How does a binder grip a surface where acidic side chains lie among aromatic rings? Carboxylates are costly to pull out of water unless they find polar partners, while rings are readily buried against nonpolar surfaces. The site considered here, on a copper-binding protein of the plastocyanin/azurin family from Pseudomonadota, mixes the two.

Target sequence: MLNKSITIFIAFLLSLSASANEMANVSIKKFEFIPKEITVKKGTKIRWTNNEKRQYHNVWFEEQGVPEPDYFFPEEYFEMEFNEVGTFPYRCGPHPKMTGVVIVTD

The binder is a nanobody with this starting sequence: EVQLQESGGGLVQAGGSLRLSCAASGSGASTNYMGWYRQAPGKQREVVAVINKDGNAAYVDSVKGRFTISRDNAKNTVYLQMNSLKPEDTAVYYCNVRLGASPPDREWGKGTLVTVSS

Predicted structure:
């Protein structure tokens, strides 16, 4: 009776430690963030992949007061982890009409 | 580890030309993107031009039509031909290689000074 309870508890704890890696994806193509709006849970890492042929971009959370980040080129990606609940608009620096939003929930 | 050796900087009069070279060596030197950045006094480092291993290039607008980036994949060397130089082009020019597909995975050269006199 006691041994069955301990075994189940140990297996459950190992399962919990393996679930820390949430990843979401945004594609960049034709001067658009796809999807334009993405909703993720707190702790999610988002990868932006540049799927253009010849165009560089960045992902700039300008309203957060951060400096404009460096560019990434076709076949490259940019990653960021989101650990705060909120709504985070962003844009490409060189392309001001190229906008997106990250919505982070509990 | 990748090591970068820049050459070709110097003093030139406005309207002149220079050719920069950067040879990459060491483990991982055969990378997808190579390029040039520059930093003028009191300014942030900015991209000038980049080129991938297939020869696809991108340029900042202020140098389009004046600068040409090229590479020799067999030598792991990137070149920047700078024509019609202006005093505004005065900067330290840094070679850059991308070690992976993410911006933090990159290496920089020590830089080569380009001075364009009026």
């Amino acid at each position: 009776m006691l041994n069955k309870s301990i075994t189940i508890f140990i297996a459950f704890l190992l399962s919990l430690s393996a679930s820390a890696n949430e990843m979401a994806n945004v594609s960049i193509k034709k001067f658009e963030f796809i999807p334009k709006e993405i909703t993720v849970k707190k702790g999610t890492k988002i990868r932006w992949t540049n799927n253009e042929k010849r165009q560089y971009h960045n992902v700039w959370f300008e309203e957060q007061g951060v400096p404009e980040p460096d560019y990434f080129f076709p076949e490259e990606y940019f990653e960021m982890e989101f650990n705060e609940v909120g709504t985070f608009p962003y844009r490409c620096g060189p392309h001001p009409k190229m906008t997106g939003v990250v919505i982070v929930t509990d | 580890e990748v090591q970068l050796q820049e050459s070709g900087g110097g003093l030139v009069q406005a309207g002149g030309s220079l050719r920069l070279s950067c040879a990459a060596s060491g483990s991982g030197a055969s990378t997808n993107y190579m390029g040039w950045y520059r930093q003028a006094p009191g300014k942030q480092r900015e991209v000038v031009a980049v080129i991938n291993k297939d020869g696809n290039a991108a340029y900042v607008d202020s140098v389009k039509g004046r600068f040409t980036i090229s590479r020799d994949n067999a030598k792991n060397t990137v070149y920047l031909q700078m024509n019609s130089l202006k005093p505004e082009d005065t900067a330290v020019y840094y070679c850059n290689v991308r070690l992976g597909a993410s911006p933090p995975d990159r290496e920089w050269g020590k830089g080569t000074l380009v001075t364009v006199s009026s």

Numbering runs sequentially along each chain and follows no antibody scheme. The site is mostly loop, including target R54 to Y56 and D70 to P74, and continues into a strand at E75, E76 and Y77. Every structure here, and every gain, loss or lack of change, is estimated by computation rather than measured. Each design adds mutations to the current lead, initially the starting nanobody, and is compared with it.

Q: What does G28T+A101R, in CDR1 and CDR3, do to the starting nanobody?

A: It is predicted to improve binding and becomes the current lead. Binder A101 already lies against target Y77 and shares a backbone hydrogen bond with it. Arginine keeps both interactions and adds a hydrogen bond to the backbone of target E75. Position 28 stays off the interface, so arginine is the likelier contributor, though the two mutations are not separated.

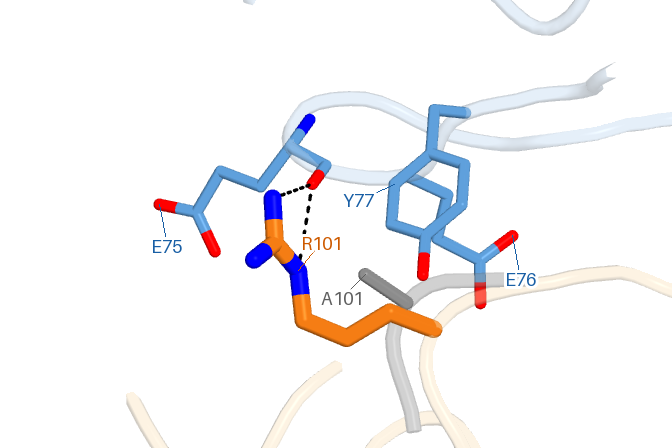
A101R beside target E75, E76 and Y77, with the old side chain in gray, the new one in orange and target residues in blue. Throughout, dashed lines are the polar contacts of just the one model drawn; the text counts only contacts that most of the models share.

Q: How does A58I, in CDR2, fare?

A: Predicted binding is greatly improved, and this design takes over as the current lead. Alanine only grazes target R54 and Q55, whereas isoleucine nestles against R54, F73 and P74. Its larger nonpolar side chain probably fills space that alanine leaves open. The gain comes even though binder R101 now sits near the like charge of target R47.

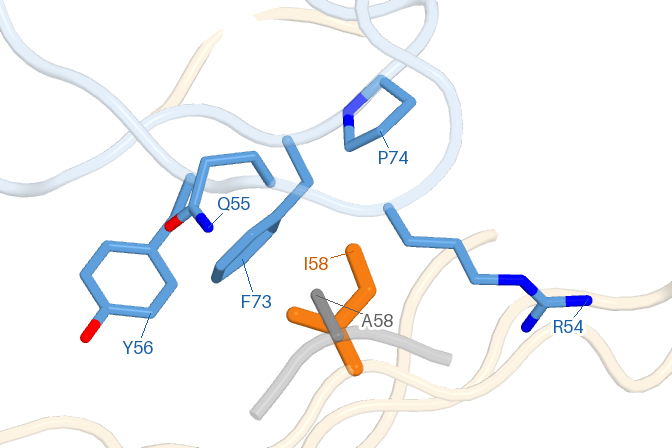
A58I with target R54, Q55, Y56, F73 and P74.

Q: What about P103M+R106N, both in CDR3?

A: The pair is predicted to be neutral, so the current lead stays. Binder M103 retains proline's contact with target F72, reaches D70 and forms a backbone hydrogen bond with Y77. Asparagine at 106, however, gives up arginine's salt bridge to target D70. Gain and loss may roughly cancel.

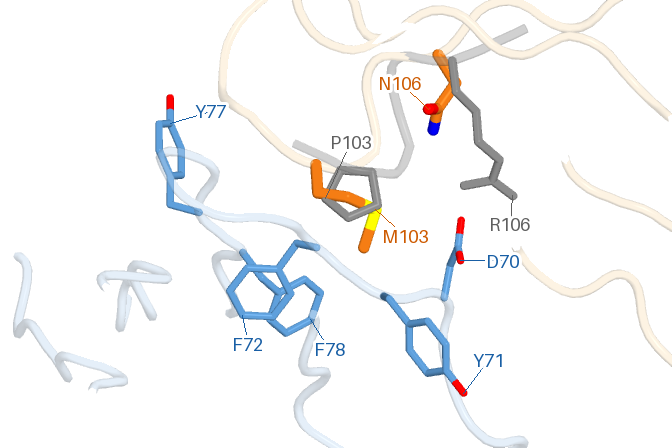
P103M+R106N near target D70, F72 and Y77.

Q: What happens with Y33D+R98H, in CDR1 and CDR3?

A: It is expected to hurt badly and is dropped. In the current lead, binder Y33 rests against target F73, P74 and E76 and hydrogen-bonds to the P74 backbone. Binder R98 forms salt bridges with target D70 and E76, bonds to the Y71 backbone and leans on F73. The mutant cannot be placed reliably, so its contacts are unknown. Plausibly, aspartate is repelled by E76 and the shorter, mostly uncharged histidine cannot replace arginine.

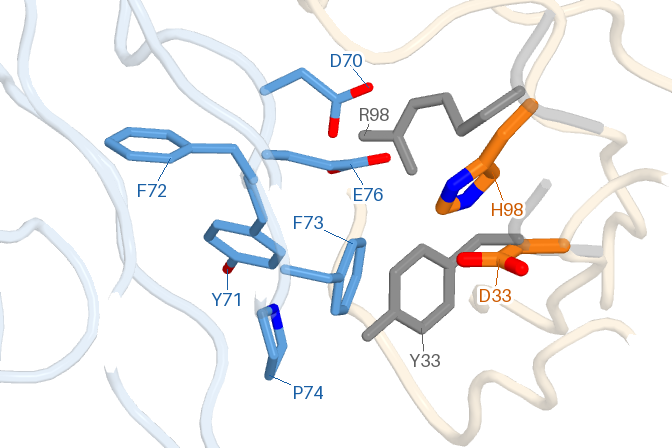
Y33D+R98H with target D70, Y71, F73, P74 and E76.

Q: How does Y33E+A57G+I58V+R101E, spanning all three CDRs, compare?

A: It is predicted to be strongly deleterious, and the current lead stands. Again no trustworthy binding arrangement emerges. The new glutamates replace binder residues that touch target E75 and E76, inviting repulsion. Valine shortens the side chain facing target F73 and P74, and glycine may loosen a backbone that hydrogen-bonds to target R54. The blame cannot be assigned to any one mutation.

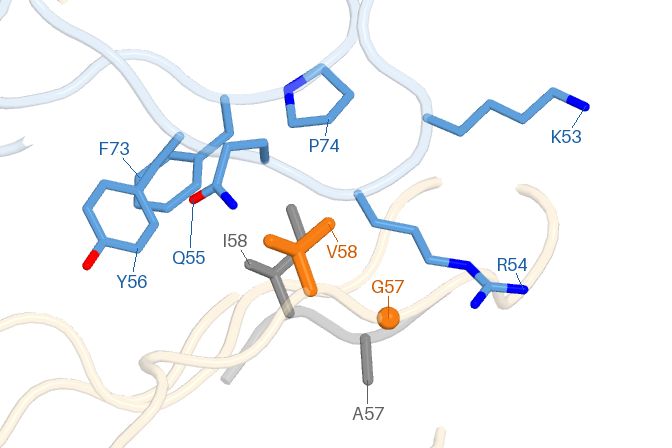
The A57G+I58V part of this design, with target R54, Y56, F73 and P74.

Q: And Y33S+S102N, in CDR1 and CDR3?

A: Predicted binding is sharply reduced, and neither mutation is kept. The model is too uncertain to show new contacts. Serine has a hydroxyl but lacks the reach and broad ring of binder Y33, so it probably cannot cover target F73 and P74. Asparagine may also disturb the contact and hydrogen bond that binder S102 makes with target Y77.

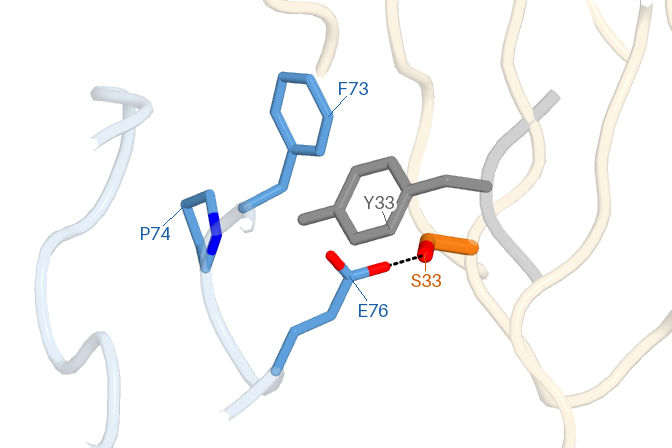
Y33S facing target F73, P74 and E76.

Q: What does the CDR3 mutation R106M do alone?

A: It is predicted to impair binding and is set aside. Methionine is long but uncharged, and merely brushes target D70 where arginine forms a salt bridge. Binder framework residue Y37 also loses its hold on D70, and binder Y33 slips off target P74. This suggests that the charge is useful, and that M103 may have masked its loss in P103M+R106N.

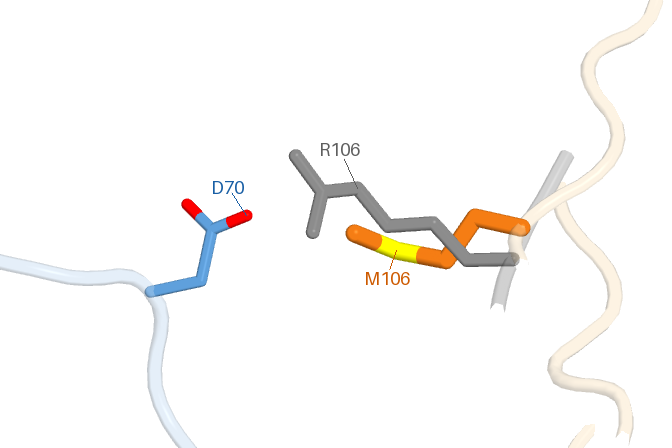
R106M next to target D70.

Q: What is the effect of N56D+P103A, in CDR2 and CDR3?

A: It is expected to help, giving a new current lead. Binder A103 still touches target F72 and gains a backbone hydrogen bond with Y77, as M103 does. Proline has no backbone NH, so replacing it plausibly lets the loop pair with the target strand, although binder S102 loses its own bond to Y77. Binder N56 only skims target R54, and D56 makes no lasting contact, leaving its role unclear.

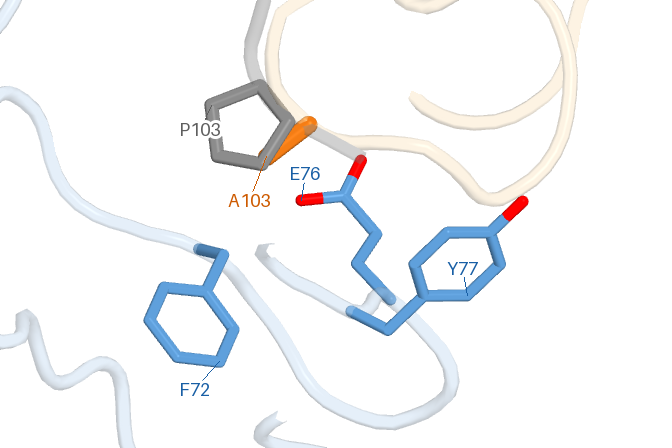
P103A with target F72, E76 and Y77, the old binder superimposed on the new pose.

Q: Where does A57P+G100S, in CDR2 and CDR3, leave things?

A: Predicted binding is improved, and both mutations join the current lead. The contacts explain little: binder position 57 has no persistent partner before or after, and 100 stays at the fringe of target E76. Binder V60 does gain contact with target Y56. Adding proline and removing glycine could stiffen the loops, but that is conjecture.

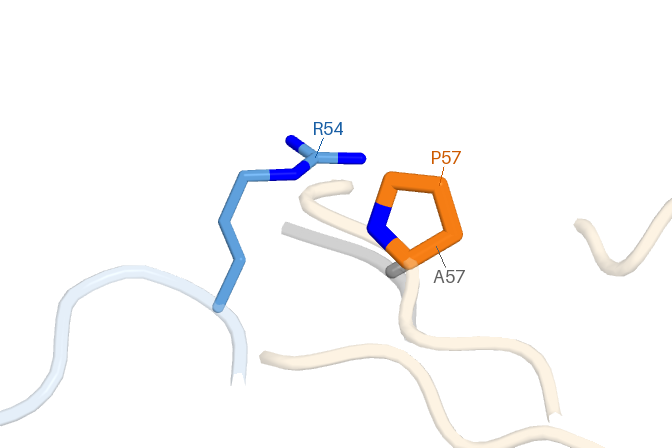
A57P near target R54.

Q: How does N32R+D54A+P104A+R106K, across the three CDRs, turn out?

A: It is predicted to be beneficial and becomes the current lead. Binder N32 has by now lost its initial hydrogen bond to target E75, and arginine reaches that residue with a salt bridge. Binder K106 preserves the salt bridge to target D70, with less packing than arginine. Neither new alanine engages the target, though D54A removes a negative charge that lies near E75 in the starting complex. A better charge match is a reasonable reading, without credit to any single mutation.

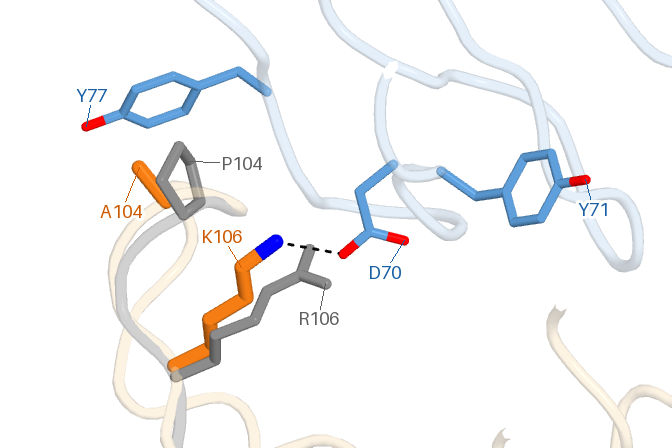
The P104A+R106K part of this design, with target D70, Y71 and Y77.

Q: What follows from V50L+Y59V+R98N+S100K, in CDR2 and CDR3?

A: It is expected to hurt considerably and is not adopted. Binder N98 manages a hydrogen bond to target E76 but lacks arginine's salt bridges and its contacts with Y71 and F73. Binder Y37 also lets go of target D70. Binder L50 touches target F73 as valine does, while positions 59 and 100 remain peripheral. R98N is therefore the main suspect.

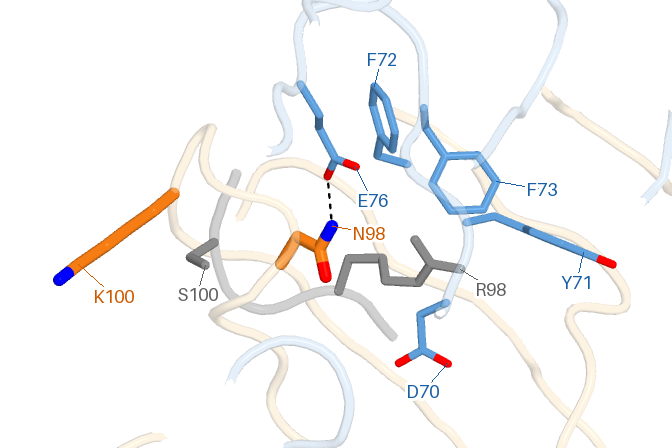
The R98N+S100K part of this design, with target D70, Y71, F73 and E76.

Q: What about the neighboring CDR3 mutations R101V+S102F?

A: They are predicted to impair binding, so the current lead is retained. Both new residues lie against target Y77, and binder V101 keeps the backbone pairing. Valine touches target E75 but cannot supply arginine's hydrogen bond to its backbone. Losing that bond and a positive charge near acidic residues may explain the decline, and phenylalanine gains no new partner.

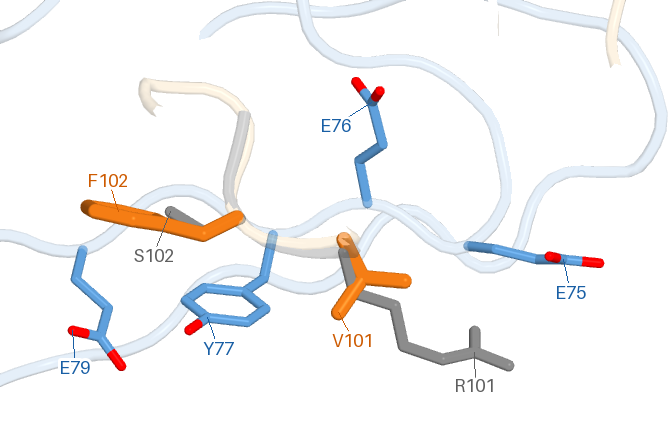
R101V+S102F along target E75, E76 and Y77.

Q: How does Y33Q+R101L, in CDR1 and CDR3, perform?

A: Predicted binding is reduced, and the pair is discarded. Like valine, binder L101 touches target E75 and Y77 but lacks the hydrogen bond to the E75 backbone. Binder Q33 still reaches target F73, yet loses tyrosine's contacts with P74 and E76. Either mutation could contribute.

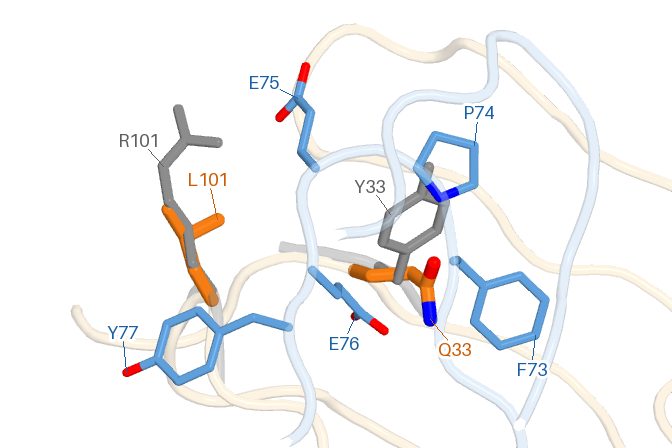
Y33Q+R101L with target F73, P74, E75, E76 and Y77.

Q: What results from T31I+P57T+S102P+A103V, across the three CDRs?

A: It is predicted to be highly deleterious and is not carried forward. Locally, little looks amiss: binder V103 adds packing with target Y77 and F78, P102 still meets Y77, T57 bonds through its backbone to target R54, and I31 stays clear. However, binder Y33 loses packing against target P74 and E76. Proline and branched valine may reshape CDR3 and shift the binder, but the contacts do not settle the cause.

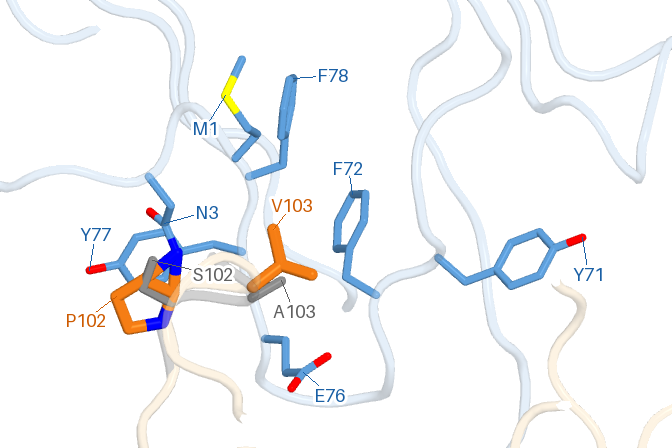
The S102P+A103V part of this design, with target F72, Y77 and F78.

Q: What does Y33Q do by itself?

A: It is expected to hurt, and tyrosine stays in the current lead. Binder Q33 again keeps only target F73, losing the contacts with P74 and E76 and the hydrogen bond to the P74 backbone. This isolates a cost at position 33, presumably because a flexible amide cannot provide both a flat ring and a well-placed hydroxyl.

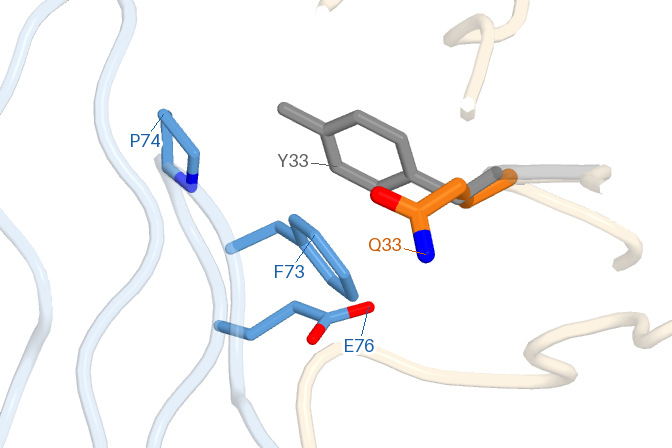
Y33Q with target F73, P74 and E76.

Q: And R98Y by itself, in CDR3?

A: Predicted binding is greatly reduced, so the current lead holds. Tyrosine still lies against target F73 and E76, but the salt bridges to D70 and E76 and the bond to the Y71 backbone disappear. Binder Y37 loses target D70, and a new salt bridge from binder R45 to D70 does not make up the loss. Together with the histidine and asparagine designs, this suggests that the position needs arginine's charge and reach as well as bulk.

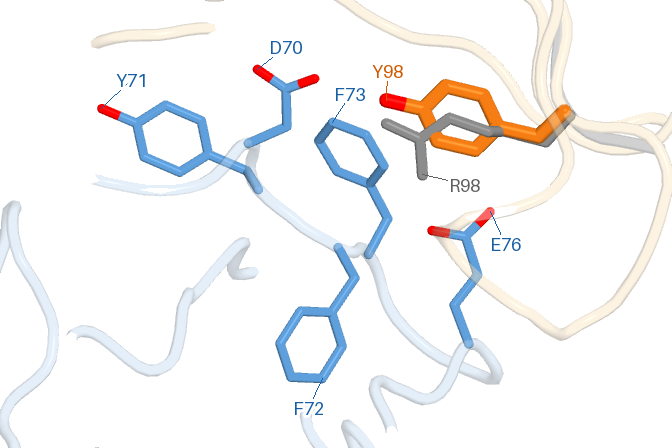
R98Y with target D70, Y71, F73 and E76.

The best design overall carries G28T+N32R+D54A+N56D+A57P+A58I+G100S+A101R+P103A+P104A+R106K. Its interface is modelled with confidence, and its predicted binding is far better than that of the starting nanobody.

Final sequence: EVQLQESGGGLVQAGGSLRLSCAASGSTASTRYMGWYRQAPGKQREVVAVINKAGDPIYVDSVKGRFTISRDNAKNTVYLQMNSLKPEDTAVYYCNVRLSRSAADKEWGKGTLVTVSS

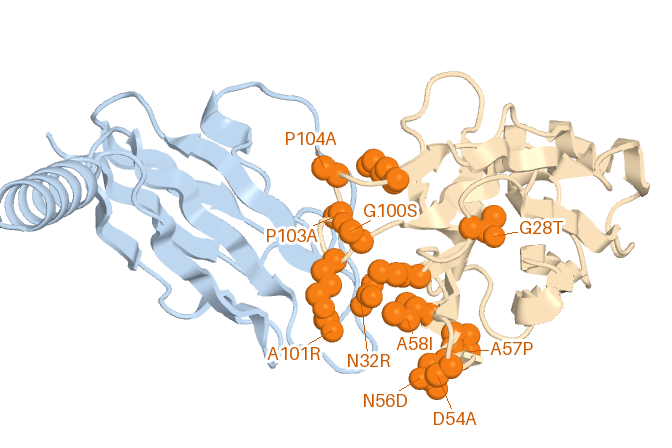
The whole final complex, with the target in pale blue, the binder in pale orange and side chains that differ from the start as orange spheres.

For this target, the predictions favor nonpolar cover over F73 and P74, surrounded by positive partners for the acidic residues. Tyrosine at binder 33 and isoleucine at 58 supply that cover, alongside V47 and V50. Arginine at binder 98 spans target D70 and E76, while binder Y37 and a lysine or arginine at 106 also hold D70. Arginines at binder 32 and 101 engage target E75, and a non-proline residue such as alanine at 103 lets CDR3 pair with the Y77 backbone.

The predictions argue against replacing binder Y33 or R98 and against methionine at 106. Less firmly, since these mutations come only in combinations, they disfavor acidic residues facing target E75 and E76, nonpolar replacements at binder 101, and proline or larger side chains at 102.